The surface covered by this nanobody is a patch of strands, loops and a short helix on ribonuclease P protein component 1 from an unclassified Candidatus Bathyarchaeota archaeon. It mixes hydrophobic side chains with polar and charged ones. Every structure and outcome here was computed, so the shifts in binding are predictions and none was measured.

Target sequence: MNITPFDITKNEFIGLDVRISKSHNKQLIGMSGRIIDETRNTLMLRQGSKMIRIPKDIVHLNMSIPFGKMIEVDGRSIVARPEDRIKMRVRRW

Starting nanobody: EVQLVESGGGLVQAGGSLRLSCVASGISVSTSSLAWYRQPPGNERDWVATIQGDTTLYADSVKGRFTVSRDNAKNTLYLQMNSLEPEDTATYYCWDLDRDIWGQGTLVTVSS

Predicted structure:
Amino acid sequence: MNITPFDITKNEFIGLDVRISKSHNKQLIGMSGRIIDETRNTLMLRQGSKMIRIPKDIVHLNMSIPFGKMIEVDGRSIVARPEDRIKMRVRRW
Amino acid sequence: EVQLVESGGGLVQAGGSLRLSCVASGISVSTSSLAWYRQPPGNERDWVATIQGDTTLYADSVKGRFTVSRDNAKNTLYLQMNSLEPEDTATYYCWDLDRDIWGQGTLVTVSS
Repeated sequence: MNITPFDITKNEFIGLDVRISKSHNKQLIGMSGRIIDETRNTLMLRQGSKMIRIPKDIVHLNMSIPFGKMIEVDGRSIVARPEDRIKMRVRRW
Repeated sequence: EVQLVESGGGLVQAGGSLRLSCVASGISVSTSSLAWYRQPPGNERDWVATIQGDTTLYADSVKGRFTVSRDNAKNTLYLQMNSLEPEDTATYYCWDLDRDIWGQGTLVTVSS
């Protein structure tokens, strides 16, 4: 089992609560969930007992970050391996 | 090894219909998260639909015209395309969201 330093940095988005604010499918707008996994192209969201994997490039997300703050993220801008994306995000806090 | 092979593309007149197939091996279409994407000539790939468990999601641009279905016995994902428009002209790809694996694509040309 090989664990890289970037596996640890991936956890900075796992556990974040998000709400979909824009989508190529309007029925997704307003959906809320917690990020439980991230790949280069997808996020897996938990909504109660239901889990759904969503392509990043079809959504904008309102992400809840520490200290009661929220950011809006264009999902196309986070199409990257988690380690690369997380480094960019952390520096903006 | 996971493989996805699309077929069923071709030339069709506007207003016509086609059904695309994506035959999977190395995974089960009944339990996998799968999607259809398309790449119009000279453009980036664009999302068409996702099927995951009992949930099927469609891009608003194809909703009501396209239908995704599974045949678990044949381990095949289908995309039924009705009321085709010239703007639907593209190479259509099957994609495994969980494994980030793409098929080689099948070309659909819709003539006016």

Numbering runs sequentially along each chain and follows no antibody scheme. In the starting model, framework residues Tyr37, Trp47 and Asp60 met the target around His24 to Lys26, Asp57 and Ile58. CDR2 reached target Asn25, Leu28, Ile52 and Arg53, while CDR3 lay against Asn41, Thr42, Arg53 and Pro55. Each variant was made from the working design, the best up to that point, and compared with it. All changes were in the nanobody.

The first change, D98S, replaced a CDR3 aspartate that formed a salt bridge with target Arg53. The modelled interaction got stronger, and this became the working design. Ser98 only grazed target Thr39 and Arg53, while binder Asp60 gained contact with target Asn25. The salt bridge may not have repaid the cost of stripping water from its charges.

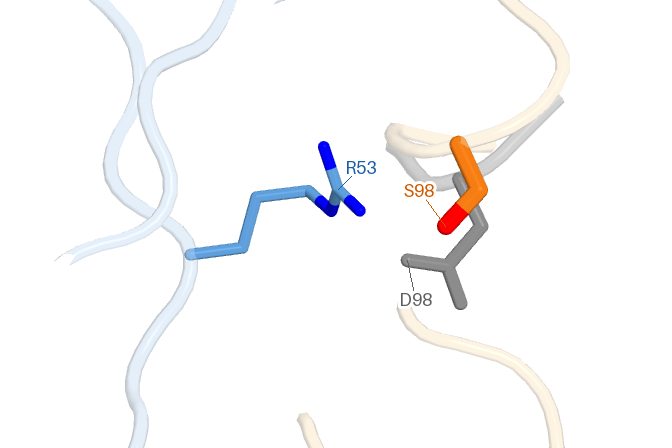
D98S beside target Arg53, with the old side chain in gray, the new one in orange and target residues in blue. Each close-up shows one of several predicted models, with close polar atoms joined by dashes; only those that persist from model to model count as bonds in the text.

Y58D and L97V came together. Binder Tyr58 had made a backbone hydrogen bond to target Asn25, and Leu97 had rested against target Thr42, Arg53 and Pro55. The variant was a far poorer predicted binder. It could not be placed reliably on the target; both side chains had shrunk, but neither change can be blamed alone.

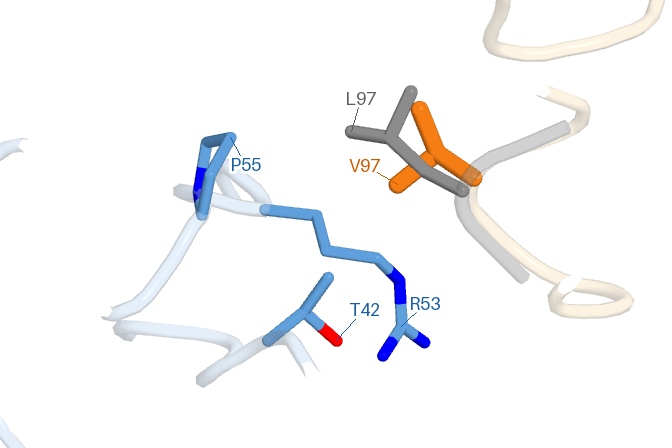
L97V with target Thr42, Arg53 and Pro55.

T50W and S98Y put aromatic rings at two lightly engaged positions, Thr50 having brushed target Pro55, and Ser98 target Thr39 and Arg53. Predicted binding was much weaker. No dependable pose emerged, possibly because one or both rings crowded the interface.

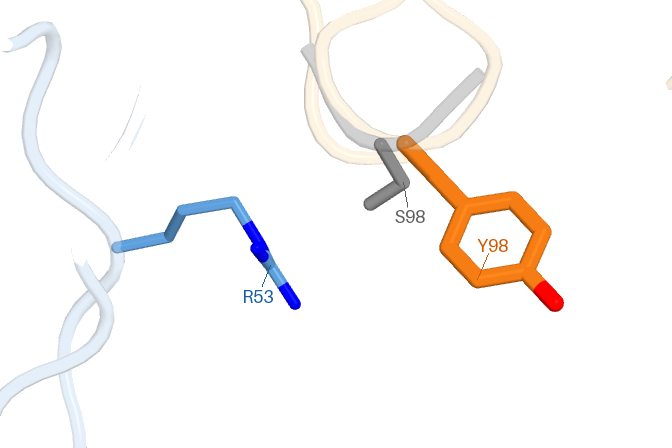
S98Y near target Arg53, with the variant overlaid on the earlier design's pose.

S33Q lengthened a CDR1 serine that had no consistent contact with the target. The modelled interaction got far weaker. The nanobody's placement became uncertain, and the contacts offer no explanation.

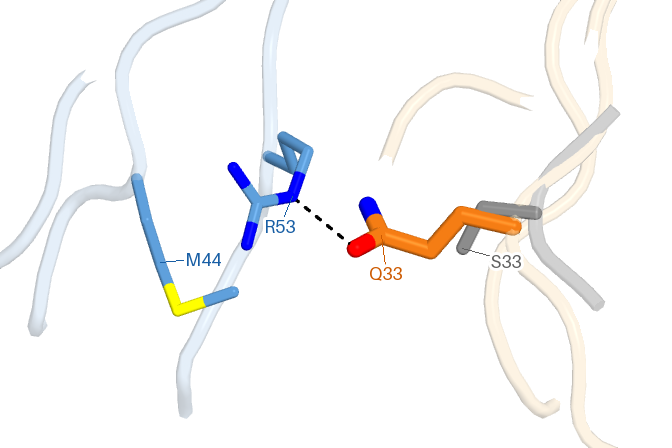
S33Q with target Met44 and Arg53.

In CDR2, Q52V replaced a glutamine that lay against target Arg53 and hydrogen-bonded to its backbone. This variant was predicted to bind much more weakly, and it had no reliable pose. A valine side chain cannot form that bond, which may have helped to locate the loop.

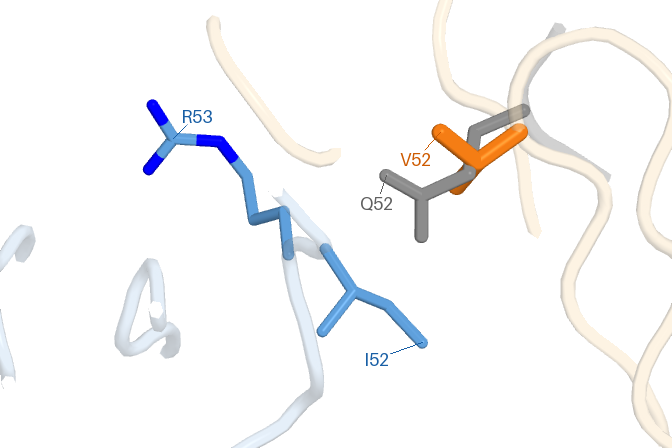
Q52V with target Ile52 and Arg53.

T50L exchanged the threonine at the edge of target Pro55 for leucine. The result was a better predicted binder and became the working design. Leu50 packed against the proline, and binder Gln52 picked up contact with target Ile52. A moderately longer hydrophobic side chain probably filled space that threonine had left open.

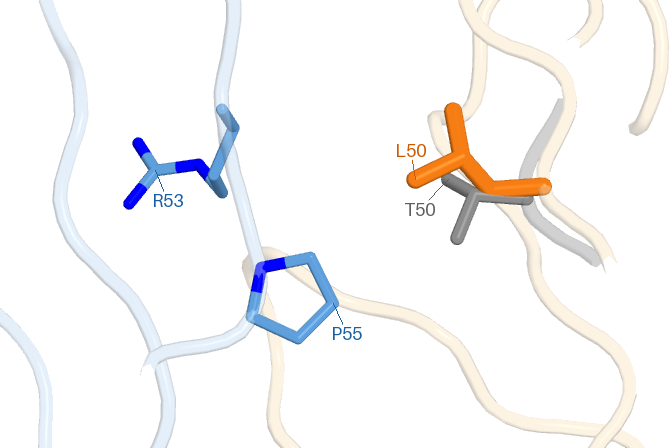
T50L with target Arg53 and Pro55.

L50R and T55V altered that leucine on target Pro55 and a binder threonine that skimmed target Ile52. The modelled interaction became much weaker. With no trustworthy pose to inspect, a charge buried against the proline is a plausible cause, though T55V may have contributed.

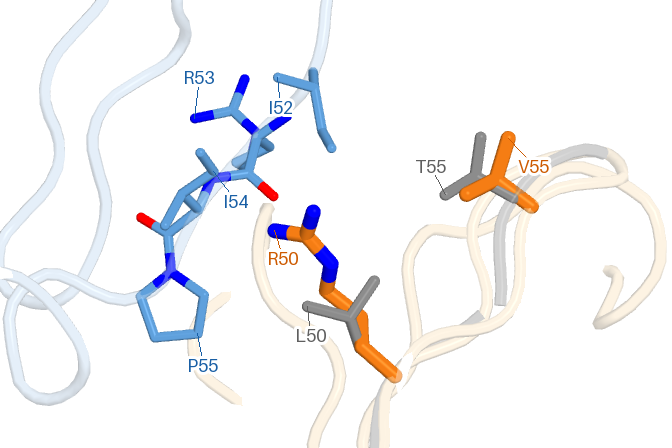
L50R and T55V overlaid on the earlier design's pose, with target Ile52, Arg53, Ile54 and Pro55.

W95R replaced the CDR3 tryptophan that covered target Asn41, Thr42 and Pro55. It gave a far poorer predicted binder, with no settled placement. A flexible, charged arginine presumably could not stand in for the broad ring.

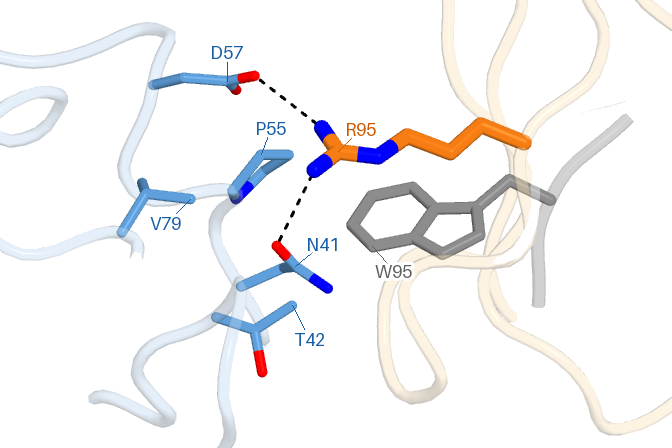
W95R with target Asn41, Thr42, Pro55, Asp57 and Val79.

L97Y introduced a ring where leucine touched target Thr42, Arg53 and Pro55. The variant was predicted to bind far more weakly. Tyrosine kept those partners, but binder Trp95 lost contact with target Thr42. The ring may have displaced its neighbor, although that hardly explains so large a drop.

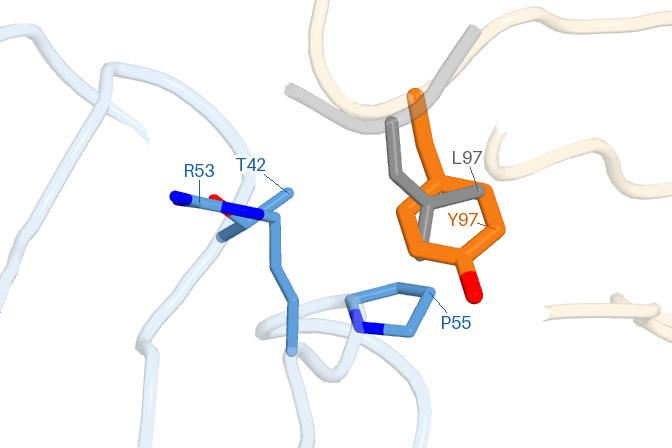
L97Y with target Thr42, Arg53 and Pro55.

D100S changed a CDR3 aspartate that hydrogen-bonded to target Asn41. The modelled interaction got much weaker. Serine still made a hydrogen bond there, so the contacts do not account for the loss. The negative charge may have mattered, given the nearby target Arg40.

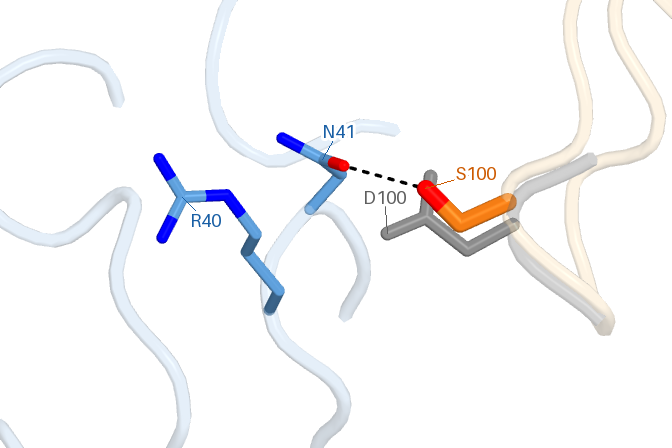
D100S with target Arg40 and Asn41.

W95S and L97T trimmed the residues that between them covered target Asn41, Thr42, Arg53 and Pro55. This was a poorer predicted binder. Ser95 had no lasting contact, while Thr97 lay against target Asn41 and Thr42 and made a backbone hydrogen bond to Asn41. Binder Ser98 added a backbone bond to target Thr39. The new bonds apparently did not make up for the lost packing around Pro55.

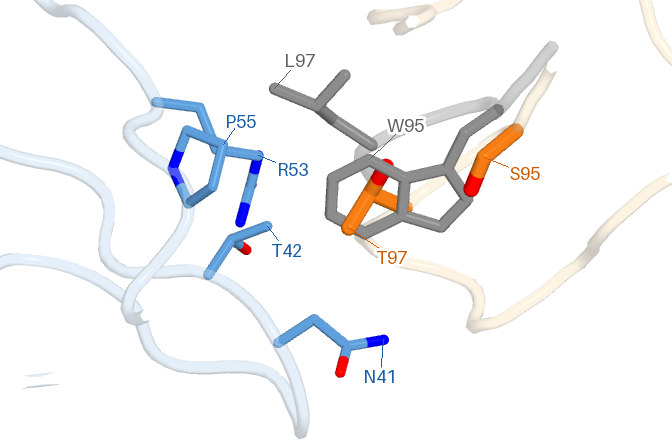
W95S and L97T with target Asn41, Thr42, Arg53 and Pro55.

L57F and L97G replaced one leucine on target Leu28 and another on target Thr42, Arg53 and Pro55. Predicted binding weakened sharply, and no convincing pose remained. Glycine may have cost packing and loosened CDR3, or phenylalanine may have fitted badly; the pair leaves this open.

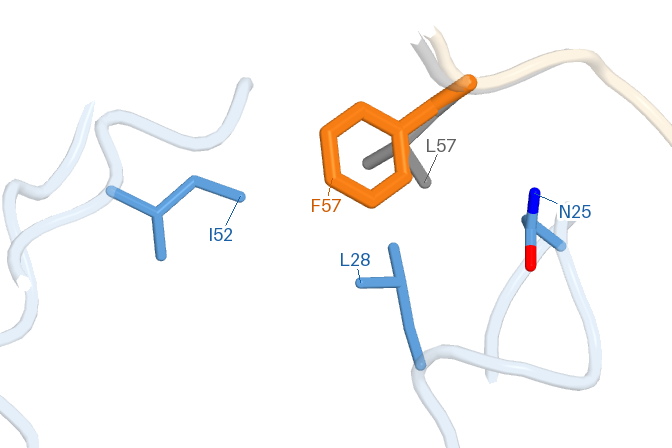
L57F overlaid on the earlier design's pose, with target Asn25, Leu28 and Ile52.

L57I shifted the branch point of the side chain touching target Leu28. The variant was predicted to bind more weakly. Isoleucine kept that contact, but binder Leu50 no longer packed against target Pro55, nor binder Asp60 against target Lys26. The altered shape seems to have nudged other parts of the interface.

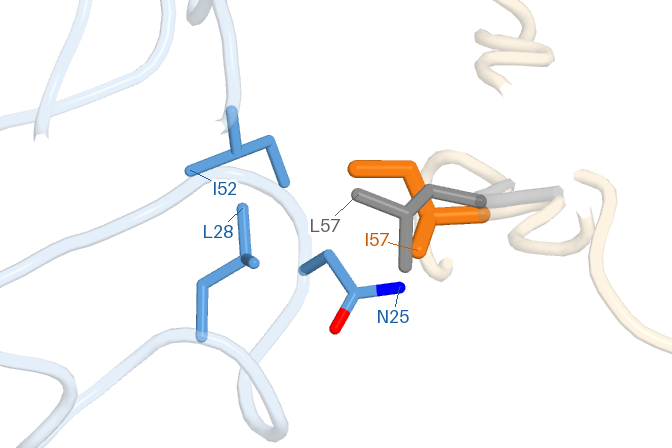
L57I with target Asn25, Leu28 and Ile52.

L97I made the same swap at the leucine spanning target Thr42, Arg53 and Pro55. The modelled interaction got weaker. Isoleucine reached only Arg53, and binder Leu50 also lost its packing with Pro55. Branching next to the backbone probably suited this site less well.

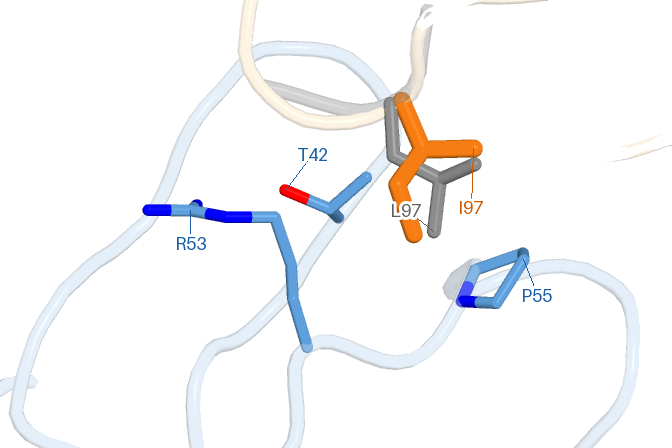
L97I with target Thr42, Arg53 and Pro55.

S33Q and L97M were then combined, changing the serine that lacked a steady partner and the leucine on target Thr42, Arg53 and Pro55. The variant was predicted to bind more tightly, and both changes entered the working design. Gln33 lay against target Arg53 and hydrogen-bonded to it, while Met97 touched Arg53 and Pro55. S33Q alone had fared badly, so flexible methionine may have made room for the glutamine. However, T50L had also arrived in the meantime, and L97M was never tried alone, so the credit cannot be divided.

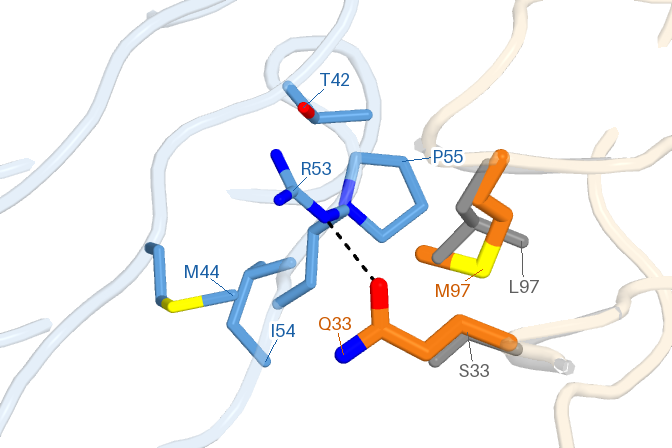
S33Q and L97M with target Thr42, Met44, Arg53, Ile54 and Pro55.

W95Y put a smaller aromatic in place of the tryptophan on target Asn41, Thr42 and Pro55. Predicted binding was essentially unchanged, and the working design kept Trp95. Tyrosine only brushed Asn41. Binder Tyr37 gained a hydrogen bond to Asn41, while binder Asp100 lost its own and met target Arg40; binder Met97 lost contact with target Arg53. These gains and losses may have cancelled.

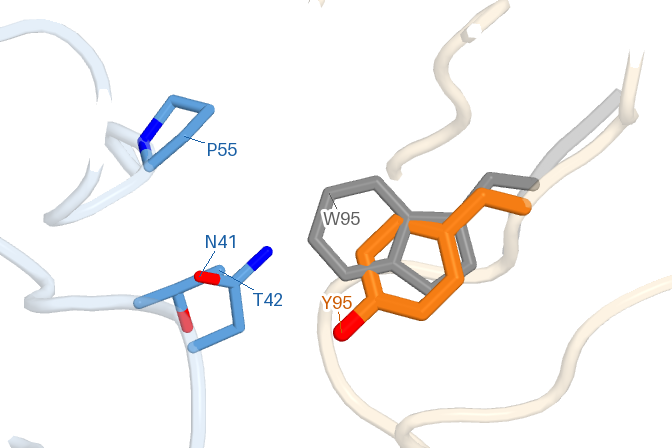
W95Y with target Asn41, Thr42 and Pro55.

S98K replaced a serine that by now rested against target Arg53. The modelled interaction stayed about as strong, and the change was not carried forward. Lysine also lay against Arg53, bringing like charges close, and binder Met97 gained contact with target Ile54. Packing may have offset any repulsion.

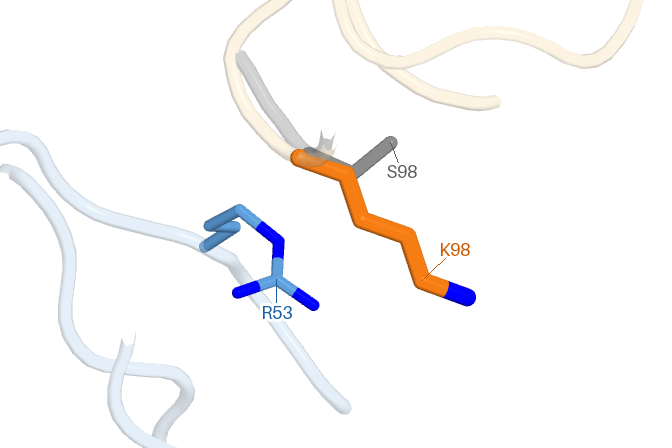
S98K beside target Arg53.

The best design overall carried S33Q, T50L, L97M and D98S. It was a far better predicted binder than the starting nanobody, with an interface modelled at moderate confidence.

Final nanobody: EVQLVESGGGLVQAGGSLRLSCVASGISVSTSQLAWYRQPPGNERDWVALIQGDTTLYADSVKGRFTVSRDNAKNTLYLQMNSLEPEDTATYYCWDMSRDIWGQGTLVTVSS

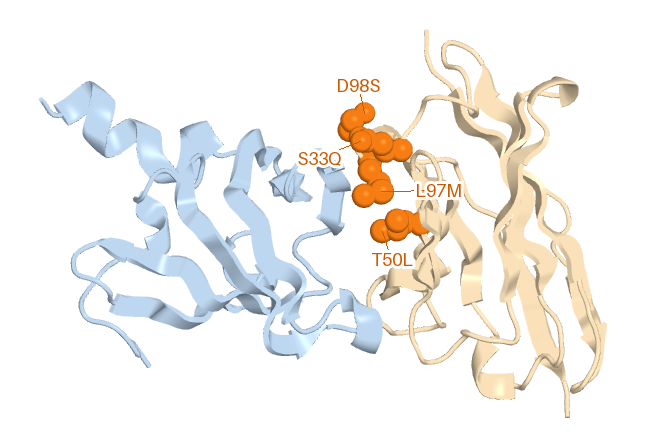
The final complex, with the target in pale blue, the binder in pale orange and side chains that differ from the start as orange spheres.

On this target, the predictions favor hydrophobic cover over Pro55, supplied by leucine at binder position 50, methionine at 97 and an aromatic at 95, where tyrosine did about as well as tryptophan despite fewer contacts. Around target Arg53 they favor neutral hydrogen-bonding partners: binder Gln52 for its backbone, and Gln33 when accompanied by Leu50 and Met97. No salt bridge was needed from binder position 98, where serine beat aspartate and lysine was tolerated.

They also favor keeping binder Leu57 against target Leu28 and binder Asp100 beside target Asn41. Framework Tyr37, Trp47 and Asp60 carry the rest of the modelled interface but were never varied. The single changes to avoid are valine at binder position 52, isoleucine at 57, arginine at 95, tyrosine or isoleucine at 97, and serine at 100. Tryptophan or arginine at 50, aspartate at 58 and small residues at 97 are also suspect, though they were seen only in paired changes.